# Antibody substitutions against secondary thiamine-phosphate synthase enzyme

The target, secondary thiamine-phosphate synthase enzyme: MHYEFTVSTKSSEELIDITNNVEEVVQKSDTREGVCIVYIPHATAGIILNESADPNIKRDFLSALDRVIPRHAGYLHDRIDNNAHAHIKSAIVGSSVTIPLSDGHLGLGTWQAVMLCEFDGPRSRRRVVIKIIPASA

The starting antibody Fv, with heavy (HC) and light (LC) chains each numbered sequentially: VH: EVQLVESGGGLVQPGGSLRLSCAASGFTVYYKEMSWVRQAPGKGPEWVANIENFSDNTHYVDSVKGRFTISRDNAKNSLYLQMNSLRAEDTAVYYCARIATAKLFFDYWGQGTLVTVSS VL: DIQMTQSPSSLSASVGDRVTVTCRASEFISGVLNWYQQKPGKAPKVLIYAISKLQSGVPSRFSGSGSGTDFTLTISSLQPEDFATYYCQQLSKKSSTFGQGTKLEIK

This is the structural model for those sequences.
């Protein structure tokens, strides 16, 4: 089963909690048990499962990535789009997460959220692709 | 539809024991973090204990450590609170409560069961 | 453990009034601060979660704000059904603490 939605991003880099959007898709699918794949079809964005409740986690995540992968550190791709850091961050973070479905809901731990990672914003339309694979009865 | 039904409350003397039960329906209790929350007459709620989802990890408020035990029976889809060495200050309505994953508030509560500890 | 102190402990107001309830934490709160409404004989019901997010089905006259140690619940135009006791809550991985409550009486 295939679903899509879009997310607007407002900053050059930010983490956006999309857990509610994904849960709504799972509800529409009427799937109680199975697998939910959340895929970000963008070379400068990513997806993670982590804590969203503490905004300091989001700040620390972005600042730590920036210390390891600073902007304008002699990257050759900066000659073209001036965003090499975003490509590298996206590749390291990854483009998808796989989440078990339990009782018609995301099988997340209590403190886990699904977060889109923007590394090259702002963007008016970041696509999020969801594939749901029902378990056999 | 999600429902939580507490039972097992009653009158007990100081030093006695009581076991509270919470029957859950509309969801699998193992998949959600569950808590007991109590409310003494005329007072605000006080969180007592939790049991994490997908594990047997538990936490307790200091005033009940060593006396109370939260547990879960997945086959019966039920949550329990074993209360030992009861004190007058344990007198309260006891609620079974479920945490909303990711949002982190108590989204469903039972109607509560009254525990009265007096001599 | 974190102590949550609400003020005022009670207040009376008229229909249509703007009402503000405050909650102060003894330590810095990093994101999980909720507001509940409780009517007599009922369990608490969440209004606001994550400091400022309105739960589904809750009227838009309710709003939450704050940061650090100081948090506020606001009712922009008080209605007769808003007679209740209001509680703030912080929640962490190992514990949770509620405020002592604010009783709101409608004149």
């Amino acid at each position: 089963m295939h679903y899509e939605f879009t997310v607007s991003t407002k900053s050059s880099e930010e983490l956006i909690d999309i857990t509610n959007n994904v849960e709504e898709v799972v509800q529409k699918s009427d799937t109680r048990e199975g697998v939910c794949i959340v895929y970000i079809p963008h070379a400068t964005a990513g997806i993670i499962l982590n804590e969203s409740a503490d905004p300091n986690i989001k700040r620390d995540f972005l600042s730590a990535l920036d210390r390891v992968i600073p902007r304008h550190a002699g990257y050759l791709h900066d000659r073209i789009d001036n965003n090499a850091h975003a490509h590298i961050k996206s590749a390291i973070v990854g483009s998808s997460v796989t989440i078990p479905l339990s009782d018609g809901h995301l099988g997340l731990g209590t403190w886990q959220a699904v977060m889109l990672c923007e590394f090259d914003g702002p963007r008016s339309r970041r696509r999020v692709v969801i594939k749901i694979i029902p378990a056999s009865a | 539809e999600v429902q939580l039904v507490e039972s097992g409350g009653g009158l007990v003397q100081p030093g006695g024991s009581l076991r509270l039960s919470c029957a859950a329906s509309g969801f699998t209790v193992y998949y959600k973090e569950m808590s007991w929350v109590r409310q003494a007459p005329g007072k605000g709620p006080e969180w007592v204990a939790n049991i994490e989802n997908f594990s047997d990890n538990t936490h307790y408020v200091d005033s009940v450590k060593g006396r109370f035990t939260i547990s879960r029976d997945n086959a019966k889809n039920s949550l329990y609170l074993q209360m030992n060495s009861l004190r007058a200050e344990d007198t309260a309505v006891y609620y079974c409560a479920r945490i909303a994953t990711a949002k982190l508030f108590f989204d469903y509560w039972g109607q509560g069961t009254l525990v009265t500890v007096s001599s | 453990d974190i102590q949550m102190t609400q003020s005022p402990s009670s207040l009376s107001a008229s229909v249509g009034d703007r009402v503000t309830v405050t909650c102060r934490a003894s330590e810095f709160i990093s994101g999980v601060l909720n507001w509940y409404q409780q009517k007599p004989g009922k369990a608490p019901k969440v209004l606001i979660y994550a400091i400022s997010k309105l739960q589904s089905g809750v009227p838009s006259r309710f709003s939450g704000s704050g940061s650090g140690t100081d948090f506020t619940l606001t009712i922009s135009s008080l209605q007769p059904e808003d007679f209740a006791t209001y509680y703030c809550q912080q929640l962490s991985k190992k514990s949770s603490t509620f405020g002592q409550g604010t009783k709101l009486e409608i004149k």

Every structure and binding outcome here is computed, and none is measured.

## Candidate 1

Problem: Does HC Leu104 to Ala, with LC Ser92 to Asn, weaken or strengthen binding?

Solution: It weakens predicted binding. HC Leu104 rests against target Thr110 and Trp111, while LC Ser92 only grazes that tryptophan. Alanine probably gives up useful hydrophobic surface, but the candidate cannot be placed reliably, so its contacts are unknown. The starting antibody remains the working design.

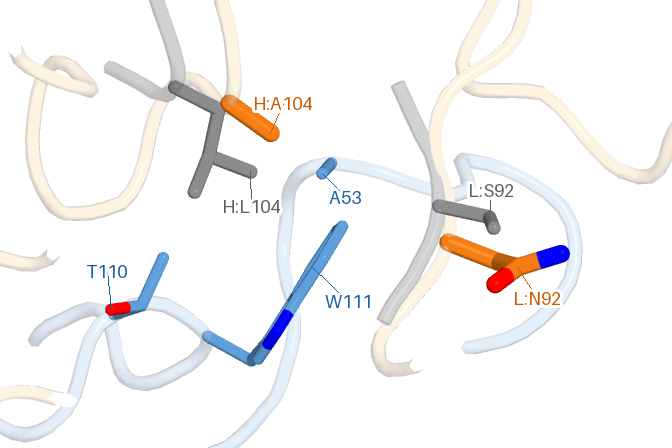
HC Leu104 to Ala and LC Ser92 to Asn, with old side chains gray, new ones orange, and target Ala53, Thr110 and Trp111 blue. Throughout, dashed lines are the polar contacts of just the one model drawn; the text follows the consensus of the predictions, so the two can differ.

## Candidate 2

Problem: Is HC Asn53 to Thr, with LC Ser92 to Trp, beneficial, detrimental or neutral?

Solution: Detrimental, by prediction. HC Asn53 hydrogen-bonds to target Thr110 and the backbone of target Leu108. Threonine makes neither bond, perhaps because its reach is shorter, and neighbouring HC Phe54 leaves target Gly107. LC Trp92, despite its size, skims target Trp111 just as serine does.

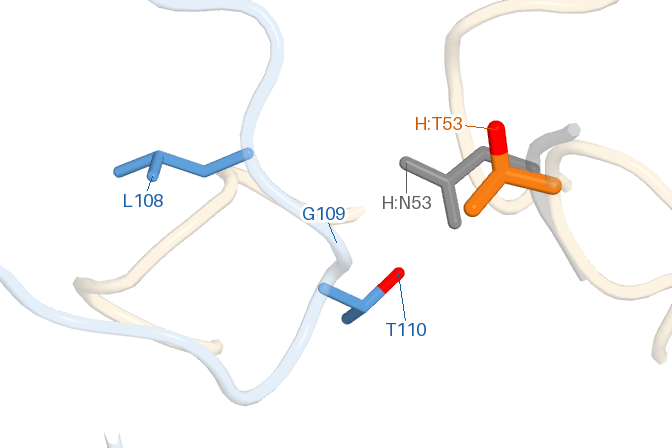
HC Asn53 to Thr, beside target Leu108, Gly109 and Thr110.

## Candidate 3

Problem: Should we expect HC Ile99 to Val, with HC Leu104 to Pro, to boost binding?

Solution: Yes, a boost is predicted. Proline keeps leucine's packing against target Thr110 and Trp111, and valine, like isoleucine, hardly meets the target. The gains appear between them: HC Ala102 reaches target Ala113, and HC Lys103 forms a salt bridge with target Asp17. HC Asn53 does lose its bond to target Thr110, and HC Thr101 its packing against target Leu108.

Proline restricts the backbone and may favorably shape this loop, CDR-H3, though neither substitution is tested alone. Both enter the working design.

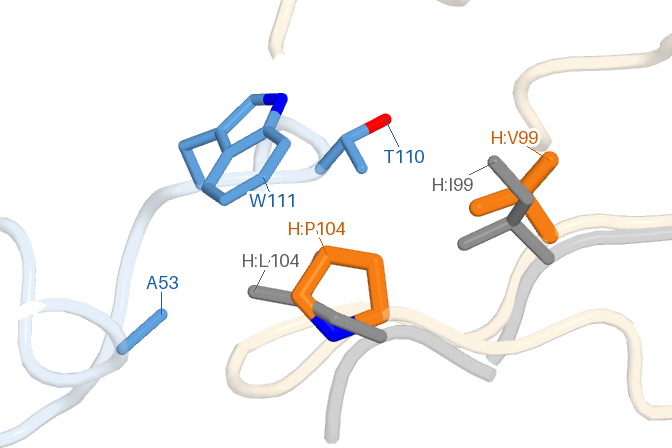
HC Leu104 to Pro and HC Ile99 to Val, with target Ala53, Thr110 and Trp111.

## Candidate 4

Problem: Does HC Asn53 to His, with LC Leu91 to Ala, compromise binding relative to the working design?

Solution: Yes, predicted binding suffers greatly. HC Asn53 bonds to the backbone of target Leu108, and LC Leu91 lies against target Trp111. A bulkier ring could spoil the bond and a lone methyl the packing, but no dependable model of the complex emerges to show this.

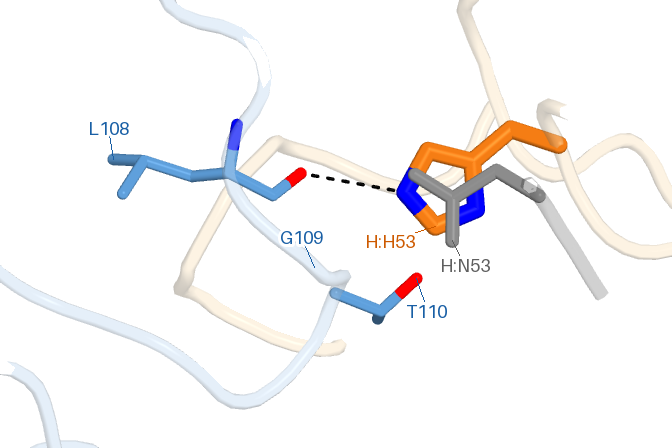
HC Asn53 to His, with target Leu108, Gly109 and Thr110.

## Candidate 5

Problem: Would you expect HC Tyr31 to Arg, with LC Lys93 to Thr, to loosen the antibody's hold?

Solution: Yes, the modelled hold loosens. Arginine exchanges tyrosine's packing against target Ser102 and Asp103 for contact with target His105. Uncharged threonine still meets target Trp111 but cannot keep lysine's salt bridge to target Glu51. HC Thr28 also loses its backbone hydrogen bond to target Asp103, and LC Leu91 slips off target Trp111.

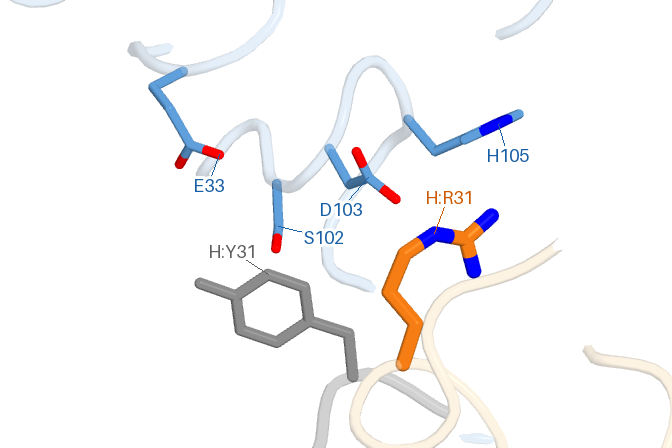
HC Tyr31 to Arg, near target Ser102, Asp103 and His105.

## Candidate 6

Problem: Does HC Phe27 to Tyr, with HC Phe54 to Met, weaken or strengthen binding?

Solution: It strengthens predicted binding. HC Phe54 covers target Gly107, whereas methionine also reaches target Leu108, plausibly because a flexible chain follows this loop better than a rigid ring. HC position 27 stays peripheral, brushing target His105 instead of Asp103.

HC Tyr31 gains packing against target His105, and HC Thr101 regains target Leu108. HC Thr28 trades its backbone bond to target Asp103 for packing. The credit cannot be divided, and both substitutions join the working design.

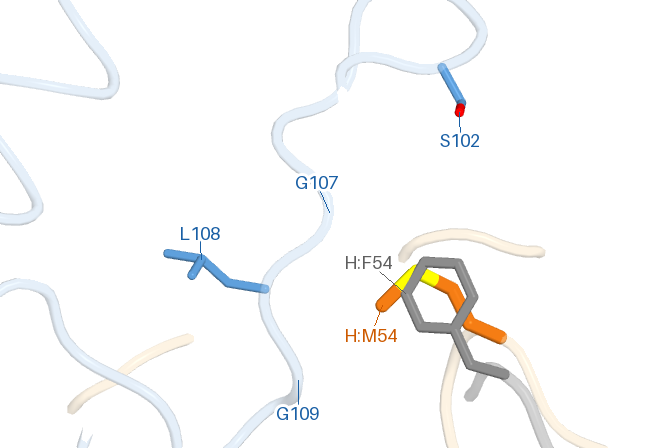
HC Phe54 to Met, with target Ser102, Gly107, Leu108 and Gly109.

## Candidate 7

Problem: Which label fits HC Ala100 to Val with HC Thr101 to Ser: beneficial, detrimental or neutral?

Solution: The prediction is detrimental. Valine, like alanine, only grazes target Thr110. Serine keeps threonine's contact with that residue but replaces packing against target Leu108 with a hydrogen bond to its backbone. HC Thr28 also loses its packing against target Asp103. The new bond may not repay the loss of threonine's methyl group.

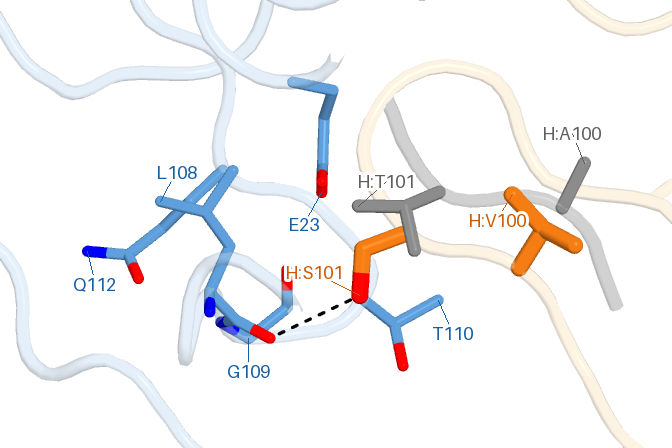
HC Thr101 to Ser and HC Ala100 to Val, near target Leu108, Gly109 and Thr110.

## Candidate 8

Problem: Should we expect a boost from HC Lys103 to Gln with LC Gly31 to Asn?

Solution: No, expect a decline. Glutamine removes a positive charge near target Lys58 but sacrifices the salt bridge to target Asp17, which may matter more. LC Asn31 packs against target Pro55, which glycine only skims. Meanwhile HC Met54 and Thr101 both leave target Leu108, and HC Tyr31 leaves target His105.

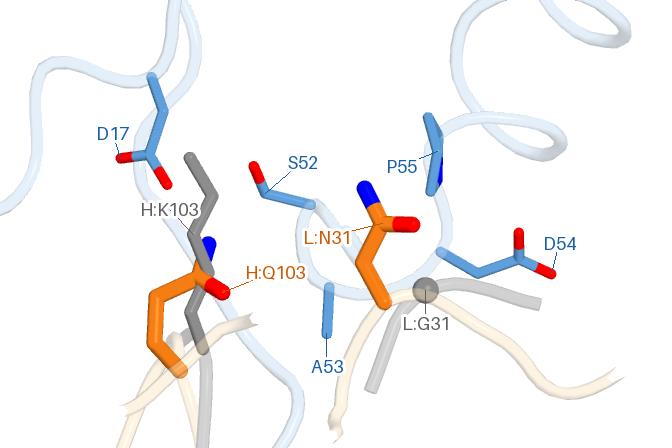
HC Lys103 to Gln and LC Gly31 to Asn, with target Asp17, Ser52, Ala53 and Pro55.

## Candidate 9

Problem: Does HC Tyr27 to Trp, with HC Glu33 to Asn, compromise the working design?

Solution: Yes, predicted binding falls sharply. HC Tyr27 scarcely meets target His105, whereas HC Glu33 hydrogen-bonds to target Thr110. The shorter, neutral asparagine might miss that partner, but the modelled arrangement is too uncertain to tell, and tryptophan may also contribute.

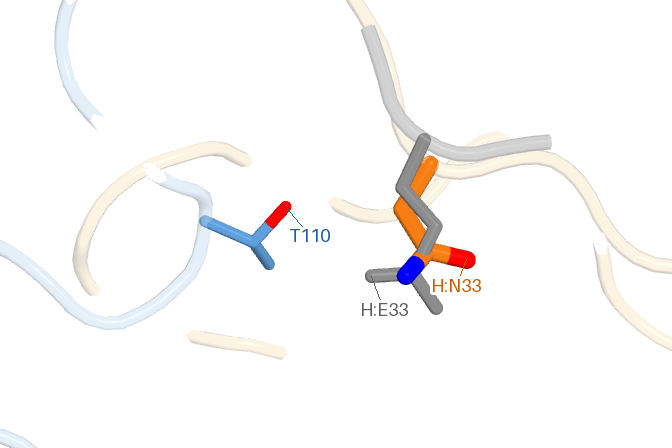
HC Glu33 to Asn, with target Thr110.

## Candidate 10

Problem: Would you expect HC Thr28 to Ile, with HC Pro104 to Ile, to loosen the hold?

Solution: Yes, the predicted hold is far looser. HC Ile28 still packs against target Asp103 but lacks threonine's hydroxyl and loses the hydrogen bond. HC Ile104 adds target Ala53 to proline's partners, yet HC Lys103 loses its salt bridge, and HC Met54 and Thr101 leave target Leu108. LC Lys53 also approaches the like charge of target Lys58. New hydrogen bonds from HC Asn53 and LC Gly31 apparently cannot compensate.

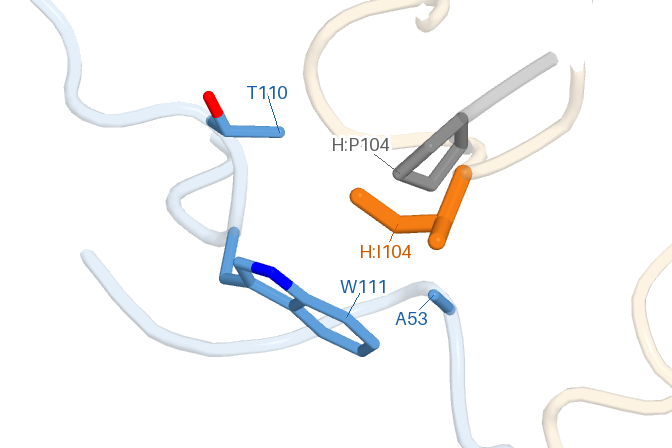
HC Pro104 to Ile, beside target Ala53, Thr110 and Trp111.

## Candidate 11

Problem: Does HC Tyr31 to Arg, now with LC Leu91 to Ile, weaken or strengthen binding?

Solution: It greatly weakens predicted binding. Arginine keeps contact with target Ser102 and adds a hydrogen bond there, but loses tyrosine's packing against target His105. Isoleucine, branching nearer the backbone than leucine, hardly reaches target Trp111. HC Met54 also loses target Gly107 and Leu108. Both candidates with HC Arg31 fare worse, suggesting a preference for the aromatic ring without isolating it.

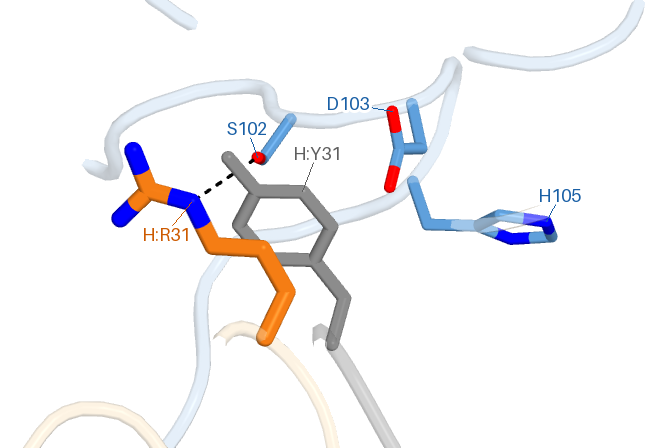
HC Tyr31 to Arg, with target Ser102, Asp103 and His105.

## Candidate 12

Problem: Would you call HC Pro104 to Phe, with LC Lys93 to Trp, beneficial, detrimental or neutral?

Solution: Strongly detrimental, by prediction. In the working design, both positions lie against target Trp111. Two large rings may crowd it, or losing proline may reshape the loop. With no trustworthy placement of this candidate, both ideas remain conjecture.

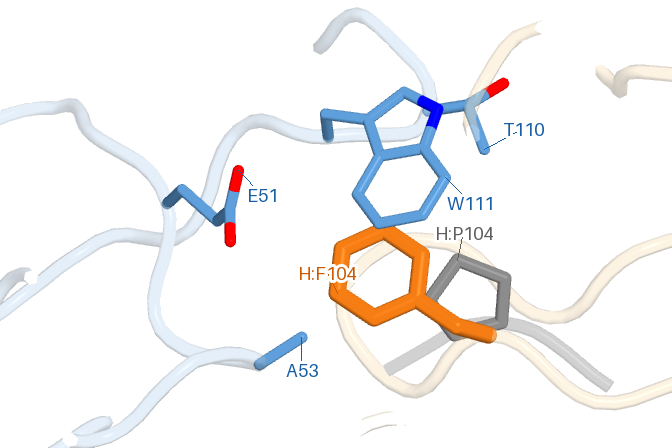
HC Pro104 to Phe, with target Glu51, Ala53, Thr110 and Trp111.

## Candidate 13

Problem: Should we expect LC Phe28 to Gln, with LC Ser30 to Leu, to boost binding?

Solution: No, expect about the same binding. LC Phe28 brushes target Asn56, and LC Ser30 hydrogen-bonds to target Asp54 and Asn56. Neither replacement keeps a consistent contact. These bonds may be worth little because water can satisfy the same groups. The working design stays unchanged.

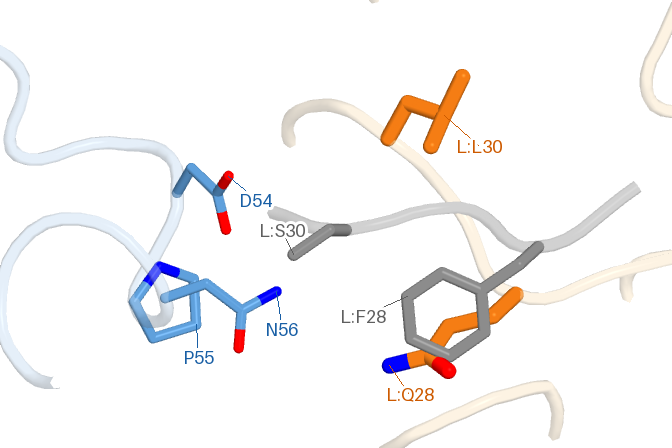
LC Ser30 to Leu and LC Phe28 to Gln, with target Asp54, Pro55 and Asn56.

## Candidate 14

Problem: Does HC Val99 to Thr, with LC Lys93 to Trp, compromise binding?

Solution: Yes, computed binding declines. The direct contacts do not explain why: threonine grazes target Thr110 as valine does, and tryptophan meets target Trp111 as lysine does. The cost may be indirect, since HC Glu33 loses its bond to target Thr110 and HC Lys103 its bridge to target Asp17, although it also escapes target Lys58.

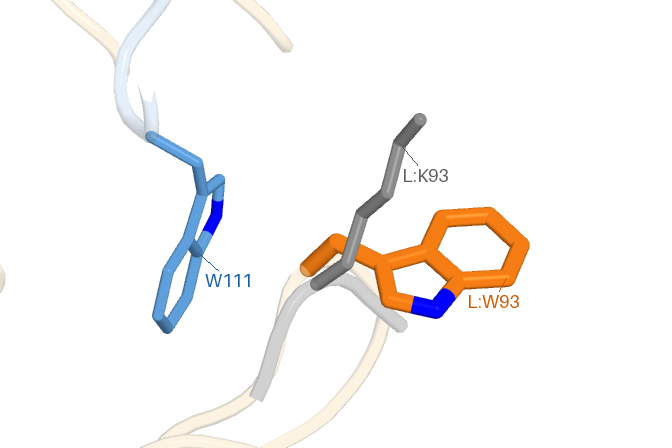
LC Lys93 to Trp, beside target Trp111.

## Candidate 15

Problem: Would you expect HC Ala102 to Ile, with LC Lys93 to Thr, to loosen the hold?

Solution: Yes, the modelled hold loosens greatly. HC Ala102 fits against target Thr19 and Ala113 while forming a backbone-to-backbone hydrogen bond with target Thr110. Isoleucine keeps only target Thr19, suggesting that its bulk holds the backbones apart. LC Thr93 preserves contact with target Trp111, but HC Tyr31 leaves target His105 and HC Thr101 leaves target Leu108.

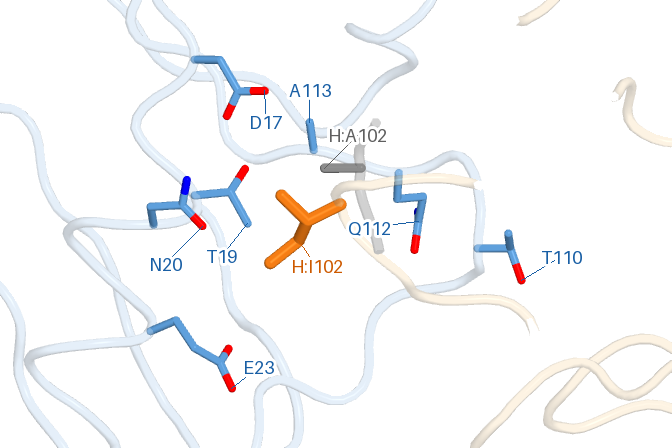
HC Ala102 to Ile, with target Thr19, Thr110 and Ala113.

## What the target wants

The best design is candidate 6, predicted to bind far better than the start. It carries HC Phe27 to Tyr, Phe54 to Met, Ile99 to Val and Leu104 to Pro, and its interface is modelled with moderate confidence.

Its sequence: VH: EVQLVESGGGLVQPGGSLRLSCAASGYTVYYKEMSWVRQAPGKGPEWVANIENMSDNTHYVDSVKGRFTISRDNAKNSLYLQMNSLRAEDTAVYYCARVATAKPFFDYWGQGTLVTVSS VL: DIQMTQSPSSLSASVGDRVTVTCRASEFISGVLNWYQQKPGKAPKVLIYAISKLQSGVPSRFSGSGSGTDFTLTISSLQPEDFATYYCQQLSKKSSTFGQGTKLEIK

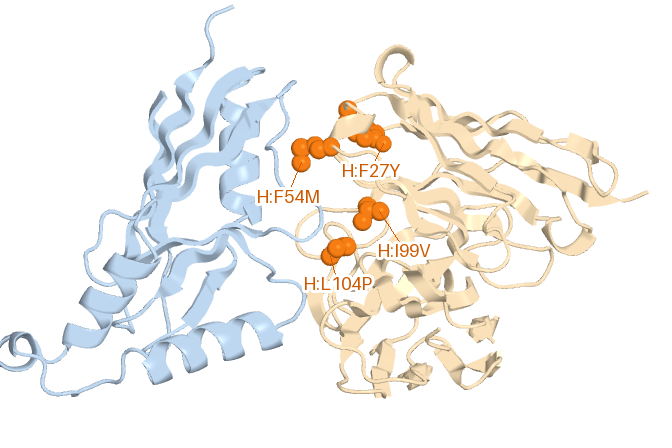
The final complex, with the target pale blue, the antibody pale orange and the substituted side chains as orange spheres.

Because every substitution comes paired, preferences at single positions are inferences. The predictions favor a close fit around the target loop from Gly107 to Trp111. CDR-H3 supplies much of it, with methyl-bearing HC Thr101, small HC Ala102 and constrained HC Pro104, while positive HC Lys103 pairs with target Asp17.

Along the same target loop, they favor hydrogen bonds from HC Glu33 and Asn53, flexible hydrophobic packing from HC Met54, and the aliphatic surfaces of LC Val32, Leu91 and Lys93 around target Trp111. Nearby, hydroxyl-bearing HC Thr28 suits target Asp103, and aromatic HC Tyr31 suits target Ser102 and His105.

The bonds from LC Ser30 appear dispensable. The predictions disfavor extra bulk at HC positions 102 and 104, loss of the bridge to target Asp17, and new contacts gained at the expense of packing against target Leu108 or Trp111.